The target is a MaoC-like domain-containing protein from Actinomycetes.

Target sequence: MTDYGSTATVFSQDDLDAFGIVSGGTGLIHTEPEYARTTSFGATLVQGIYLLAVVERQLCELVPNWADGGTISVKFVSPVKTGDEFRVHFASDPDEQNRVQIEAHAGDRVALAGTAQLPA

Starting nanobody, numbered sequentially along the chain: QVQLQESGGGLVQAGGSLRLSCAASGGRSFSFRMAWFRQAPGKAREFAAGILVLSGRTDYEDSVKGRFTISRDNAKNTMYLQMNSLKPEDTAVYYCAASTTVTGYDLSRPDDYQYWGKGTQVTVSS

In silico complex, binder last:
């Protein structure tokens, strides 16, 4: 099963719940829609580590030796809600040969930004 | 600022072969993706073949699959298109393209490429 050219990830509540079980990210804001509806967000939030996992998976597909020493450093700029379209953009760094700029969006908002270093 | 220079075009009989080259120079950023597009007279520019530079993963338009092979020599910073079993309908100006950005893995969209060569004419006679 190969999803070439997928440009957006949309997270369901089932996805958040499953990820919570395996990662330990089981706070109410991630796993309880009724609770989340009472917050200013109005919906459950995707775990930060889950967003990073999506970014790293895409890097693995772009960079065949990523697992041999690739590193990621990111900031979580704004929350990603269940149902948001999450898109990851990569740009090669103009000044560093092995550095990649990362910017991911939830719709029009920047959700995550940072850099990756490619394996040597 | 990346500059792209195509070479290797020309006139060839149907069934023949040509190898196109695209040399990249300038700029300090590496390309994430490179591609060949082609434009026949009176038609829109169309994707022919593309490559993800770091992984070597390739993609081809259905009409050229099995006949064309895209490759890259990282040391020379040069992309190639080997074109075998050429047909009159392959007649077109062939453009190389490159981008220092990537979202997803679709290689076929001209709007995703920042840098373009001037093109090289390929003419296949019957």
């Amino acid at each position: 099963m190969t999803d070439y050219g997928s440009t957006a990830t949309v997270f369901s509540q089932d996805d958040l719940d499953a990820f919570g079980i395996v990662s330990g990210g089981t706070g109410l804001i991630h796993t309880e829609p009724e609770y989340a509806r009472t917050t200013s967000f109005g919906a459950t939030l995707v775990q930060g580590i889950y967003l990073l996992a999506v970014v790293e998976r895409q890097l693995c597909e772009l960079v065949p030796n990523w697992a041999d020493g690739g590193t990621i450093s990111v900031k979580f700029v704004s929350p990603v809600k269940t149902g948001d379209e999450f898109r990851v953009h990569f740009a090669s760094d103009p000044d560093e040969q092995n550095r990649v700029q990362i910017e991911a969006h939830a719709g029009d908002r920047v959700a995550l930004a940072g850099t990756a270093q490619l394996p040597a | 600022q990346v500059q792209l220079q195509e070479s290797g075009g020309g006139l060839v009989q149907a069934g023949g072969s040509l190898r196109l080259s695209c040399a990249a120079s300038g700029g300090r950023s590496f390309s994430f993706r490179m591609a060949w597009f082609r434009q026949a007279p009176g038609k829109a520019r169309e994707f022919a073949a593309g490559i993800l530079v770091l992984s070597g993963r390739t993609d081809y338009e259905d009409s050229v699959k099995g006949r064309f092979t895209i490759s890259r020599d990282n040391a020379k910073n040069t992309m190639y298109l080997q074109m075998n079993s050429l047909k009159p309908e392959d007649t077109a100006v062939y453009y190389c393209a490159a981008s220092t950005t990537v979202t997803g893995y679709d290689l076929s969209r001209p709007d995703d490429y920042q840098y373009w060569g001037k093109g090289t004419q390929v003419t296949v006679s019957s």

Every structure here is predicted, and every effect on binding comes from scoring a modelled interface rather than from measurement.

The first trial makes the substitutions L54I/G104A/Y105M in the nanobody. Leu54 in CDR2 and Gly104 in CDR3 only graze the target, while Tyr105 lies against its Tyr4, Gly5 and Leu62 and hydrogen-bonds to its Glu61. The variant ranks lower, so the starting design remains the current lead. Ile54 meets the target's Val63, and Met105 forms a backbone hydrogen bond with Tyr4 but leaves Glu61. No single substitution can be blamed.

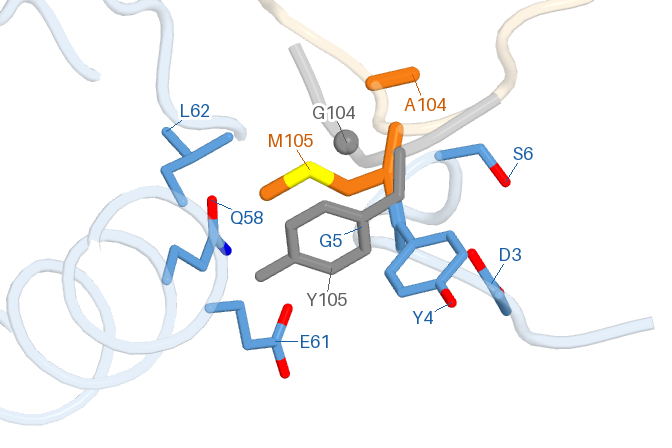
Y105M and G104A beside the target's Tyr4, Glu61 and Leu62, with old side chains gray, new ones orange and target residues blue. In every panel, a dashed line is a polar contact in that particular model; the text goes by what most predictions agree on, which may be fewer bonds.

Next comes R57K, at a CDR2 arginine with no lasting hold on the target. The modelled interaction gets stronger, and this becomes the current lead. Lys57 brushes the target's Glu61, and the binder's Asp59 now reaches the target's Tyr4. Both side chains are positive, so lysine may simply place its charge better.

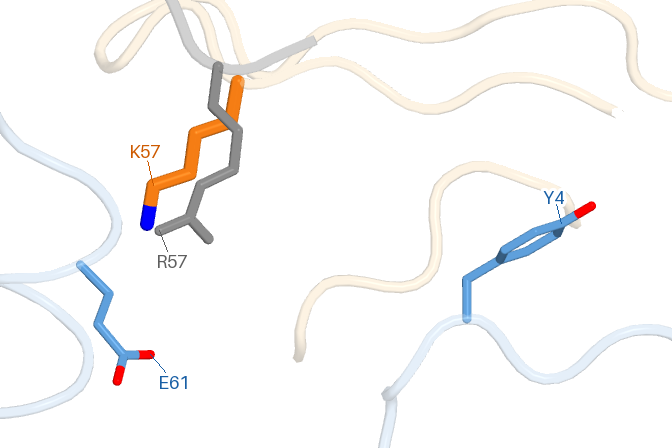
R57K with the target's Tyr4 and Glu61.

L54Y/G104L enlarges Leu54, which skims the target's Leu62 to Pro64 and Leu118, and Gly104, which skims its Ser6 and Val88. The pair underperforms badly in silico. The model cannot place the binder reliably, perhaps because one or both sites lack room.

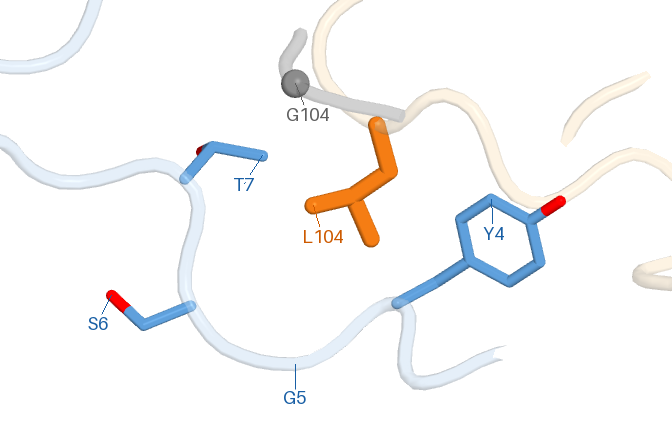
G104L near the target's Tyr4 to Thr7.

L52I/L54W/Y105F alters the same Leu54, the CDR2 leucine resting on the target's Leu62, and the tyrosine bonded to its Glu61. By the score, the result is far inferior. With no trustworthy complex to inspect, the effects of branching, bulk and a missing hydroxyl cannot be separated.

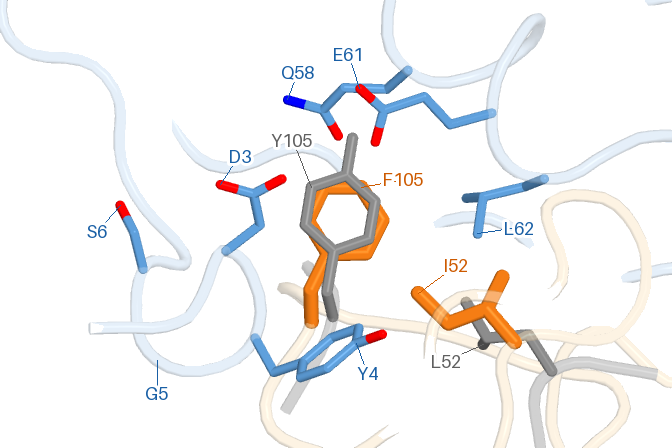
Y105F and L52I around the target's Tyr4, Glu61 and Leu62.

L54F/D59S pairs another change at the lightly engaged Leu54 with removal of the aspartate touching the target's Tyr4. It ranks lower. Phe54 settles against the target's Val63 and Leu118, but Ser59 loses Tyr4, and the binder's Ser29 gives up a hydrogen bond to the target's Asp93. Those losses may outweigh the added packing.

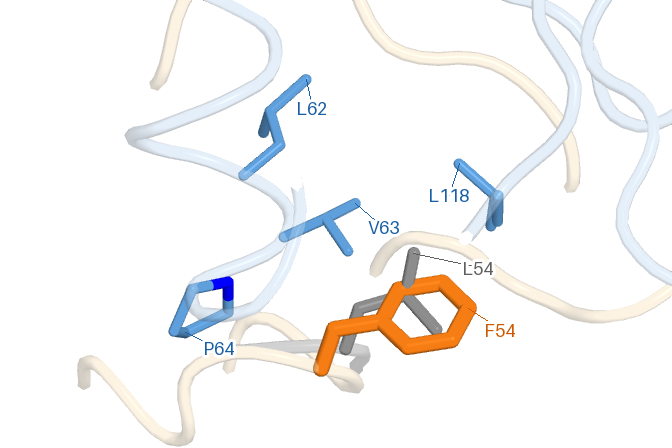
L54F among the target's Leu62, Val63, Pro64 and Leu118.

In F30L/S55M, the outgoing CDR1 phenylalanine covers the target's Ser92, Val100 and Leu118, while the CDR2 serine sits loosely by its Glu61, Leu62 and Pro64. The modelled interaction gets much weaker. No dependable placement emerges; leucine may fill the ring's space poorly, or methionine may be too long.

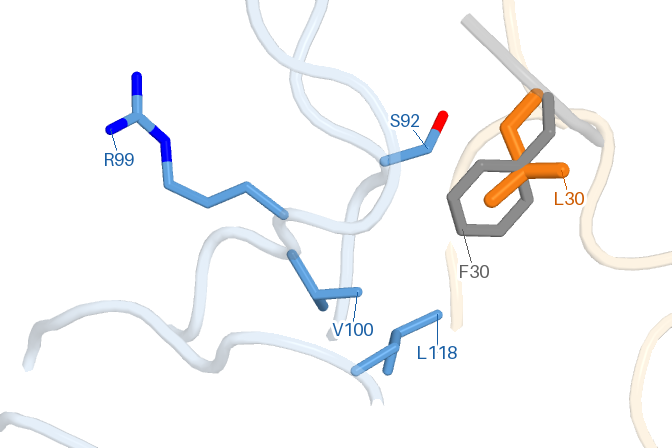
F30L, overlaid on the earlier pose, with the target's Ser92, Val100 and Leu118.

F30S/T101H/V102S changes that phenylalanine along with CDR3's Thr101, which touches the target's Ala91, and Val102, which contacts its Leu62 and pairs backbones with its Phe90. This ranks far lower. The binding mode becomes uncertain, plausibly because serines cannot supply the nonpolar surface they replace.

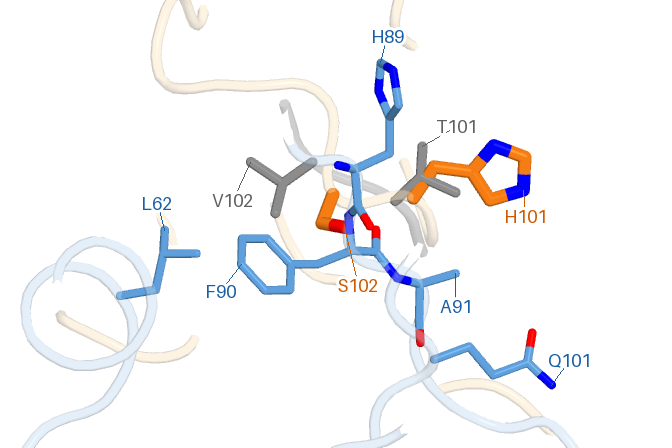
V102S and T101H, overlaid on the earlier pose, with the target's Leu62, Phe90 and Ala91.

F32I/S55A/Y105L replaces a CDR1 ring lying over the target's Phe90 to Ser92 and Val100, the loosely held Ser55, and the tyrosine at the target's Glu61 and Leu62. It outperforms the current lead in silico and takes its place. Ile32 and Leu105 both touch the target's Leu62 and Phe90, while Ala55 nestles against Leu62 to Pro64 and makes a backbone hydrogen bond with Leu62. The binder's Lys57 also closes in on Glu61. Compact aliphatic side chains seem to suit this hydrophobic patch, though the credit belongs to the set.

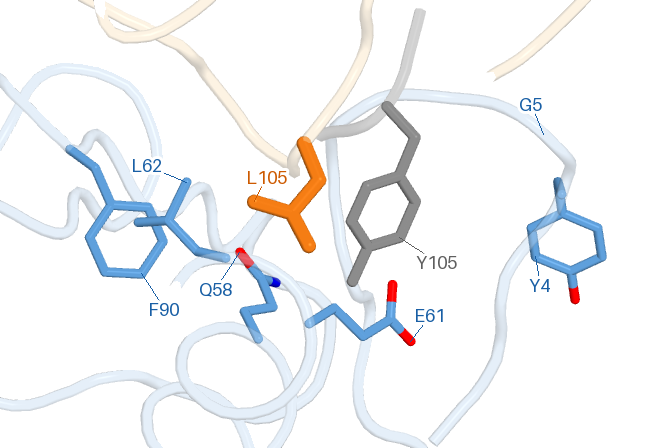
Y105L with the target's Gln58, Glu61, Leu62 and Phe90.

K57E reverses the charge of a lysine that now forms a salt bridge with the target's Glu61. The variant is far inferior by the score. Its position on the target is unresolved, probably because attraction has turned into repulsion between two carboxylates.

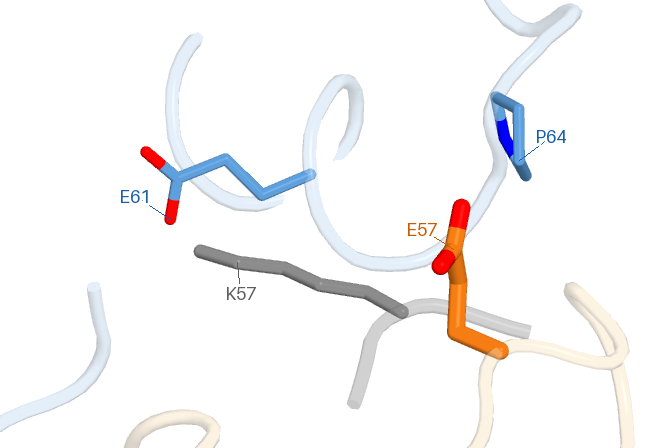
K57E with the target's Glu61 and Pro64.

S29H/A55Y/T101W puts rings in place of CDR1's Ser29, which grazes the target's Ser92 to Pro94, Ala55 against its Leu62 to Pro64, and Thr101 on its Ala91. It ranks much lower. The model finds no convincing fit, and crowding is a reasonable guess.

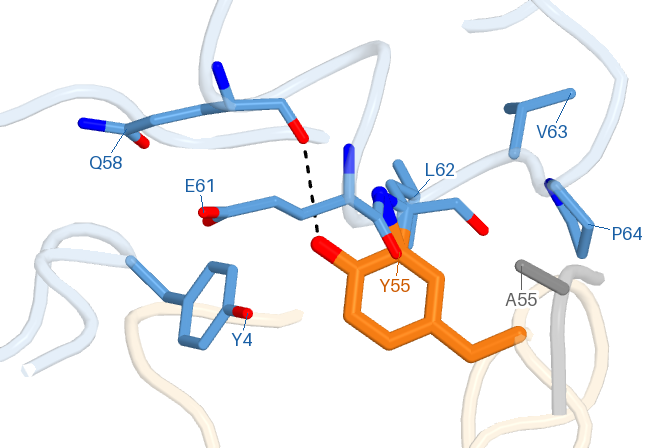
A55Y beside the target's Glu61 to Pro64.

S29W/V102S/D106Y revisits Ser29 and the valine paired with the target's Phe90, and also replaces the CDR3 aspartate touching its Thr7. The modelled interaction weakens sharply. There is no reliable complex, as in the earlier trial containing V102S, although neither isolates that substitution.

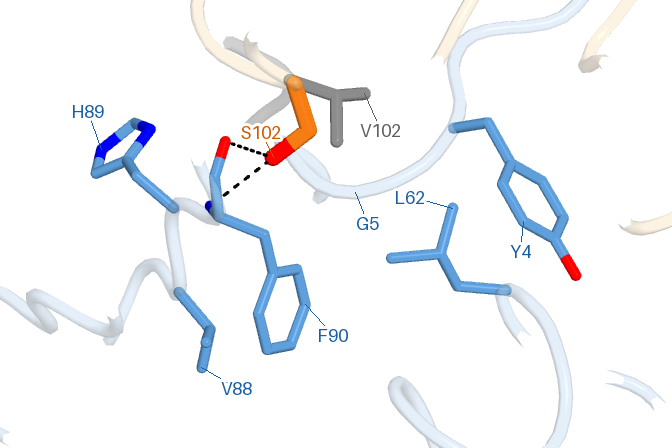
V102S with the target's Leu62, His89 and Phe90.

I32N makes a polar residue of the isoleucine lying against the target's Leu62, Phe90 and Ala91. It underperforms by a wide margin in silico. The binder adopts a different pose, with Asn32 hydrogen-bonded to the target's Glu103. The original site probably disfavors an amide, which is costly to bury without partners.

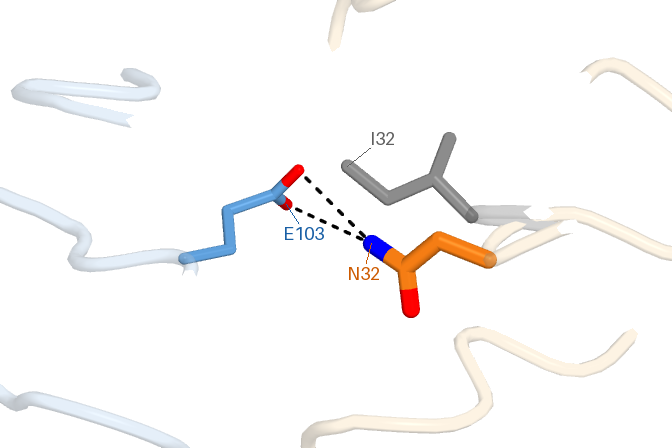
I32N and the target's Glu103, with the earlier binder superimposed on the variant's pose.

D106G strips away the side chain that touches the target's Thr7. The design ranks far lower. That contact disappears, and the binder's Ile32 and Leu105 both come away from the target's Phe90. Glycine's flexibility may loosen CDR3, spreading the effect beyond one residue.

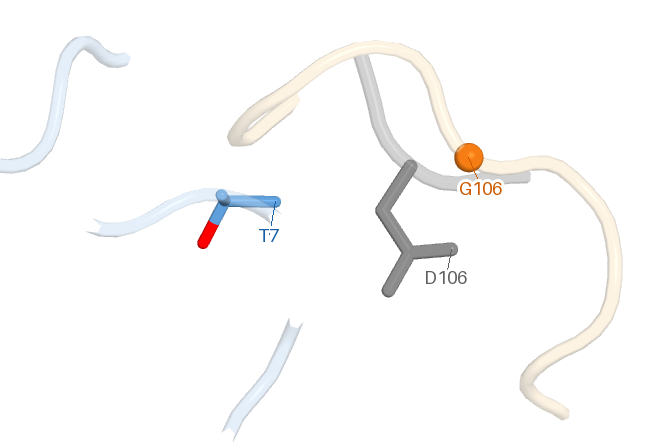
D106G beside the target's Thr7.

L52V/R109L shortens the leucine on the target's Leu62 and removes a CDR3 arginine that brushes its Thr7. The score rates it greatly inferior. Val52 still reaches Leu62, but the binder's Ile32 and Ala55 lose it, Lys57 slips from Glu61, and Leu109 holds nothing. New contacts elsewhere apparently cannot compensate.

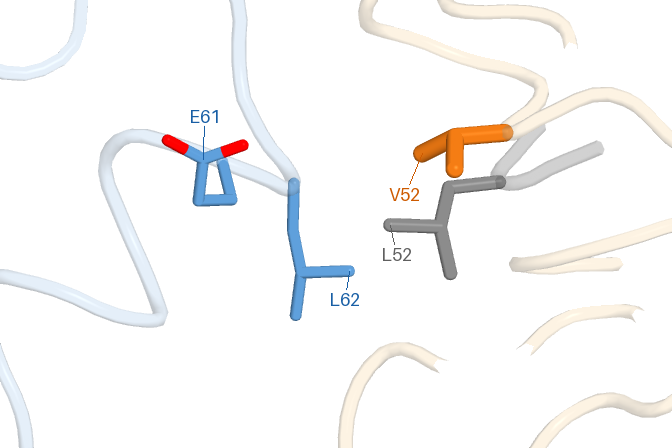
L52V with the target's Glu61 and Leu62.

I32L/L54F reshapes the isoleucine spanning the target's Leu62, Phe90 and Ala91 and enlarges the leucine on its Leu118. The modelled interaction becomes much weaker. Phe54 keeps Leu118, but Leu32 trades Leu62 for Ser92, and the binder's Ala55 and Lys57 lose contacts nearby. Side-chain shape seems to matter here as well as hydrophobicity.

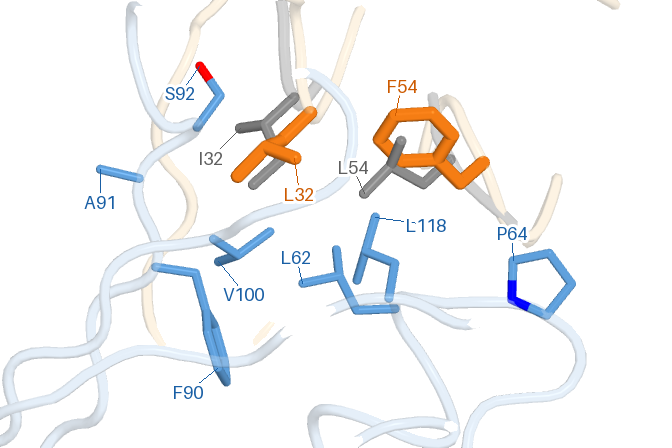
I32L and L54F with the target's Leu62, Phe90, Ala91 and Leu118.

R33K/P110W changes a CDR1 and a CDR3 residue, neither in regular contact with the target. This variant ranks higher and becomes the current lead. The new side chains also stay clear of the target, so contacts do not explain the gain.

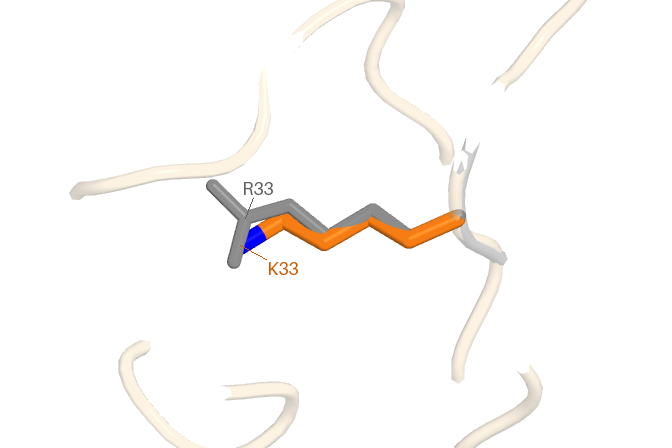
R33K, with no target residue near enough to draw.

A55W puts the largest side chain where alanine sits close against the target's Leu62, Val63 and Pro64. It underperforms heavily in silico. The model cannot dock it with any certainty, suggesting a tight space, consistent with the methionine and tyrosine variants.

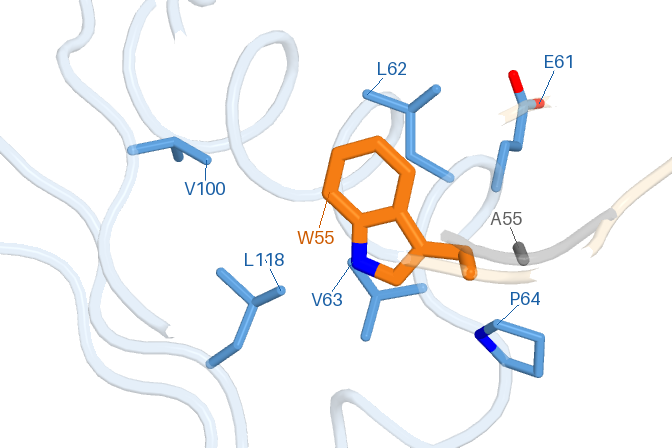
A55W with the target's Leu62, Val63, Pro64 and Leu118.

L54F/V102P/L105S replaces the leucine on the target's Leu118, the valine paired with its Phe90, and the leucine contacting its Gln58, Glu61, Leu62 and Phe90. The combination ranks far lower. No credible arrangement results. Proline cannot donate a backbone hydrogen bond and serine offers little nonpolar surface, so either could contribute.

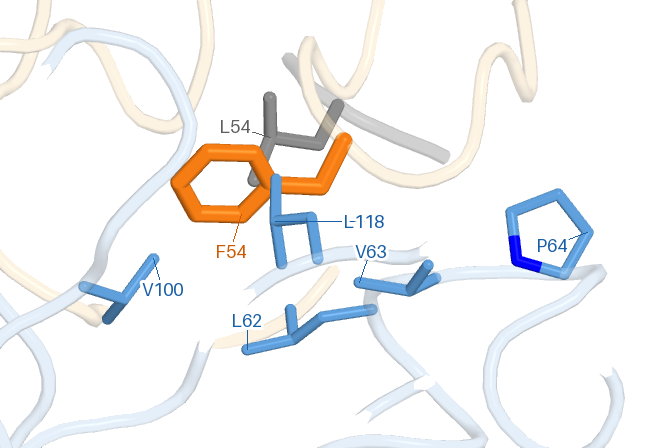
L54F with the target's Leu62, Pro64, Val100 and Leu118.

The best design carries F32I/R33K/S55A/R57K/Y105L/P110W. It ranks far higher than the start, and its interface is predicted with confidence.

Final sequence: QVQLQESGGGLVQAGGSLRLSCAASGGRSFSIKMAWFRQAPGKAREFAAGILVLAGKTDYEDSVKGRFTISRDNAKNTMYLQMNSLKPEDTAVYYCAASTTVTGLDLSRWDDYQYWGKGTQVTVSS

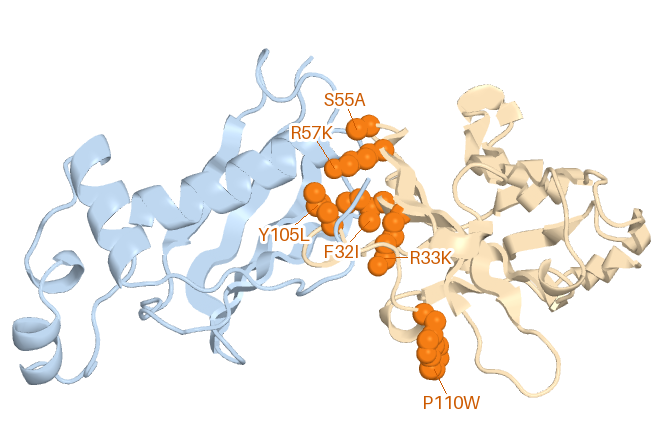
The final complex, with the target pale blue, the binder pale orange and side chains that differ from the start as orange spheres.

The predictions favor a binder that covers the target's Leu62 and Phe90 with moderately sized aliphatic side chains: Ile32, Leu52, Val102 and Leu105. CDR3 follows a target strand, with the binder's Thr100, Val102 and Gly104 making backbone hydrogen bonds to Ser92, Phe90 and Val88, and Thr103 bonding to His89. Around this core, the model prefers a small residue at binder position 55, a lysine at 57 facing the target's Glu61, and Asp106 beside its Thr7. The binder's Phe30 and Leu54 are also worth keeping, though neither was changed alone.

The clearest things to avoid, going by the predictions, are a polar residue such as asparagine at 32, bulk at 55, negative charge at 57 and glycine at 106. Aromatics at 54 and serine or proline at 102 appear only in lower-ranked combinations, so the case against them is less direct.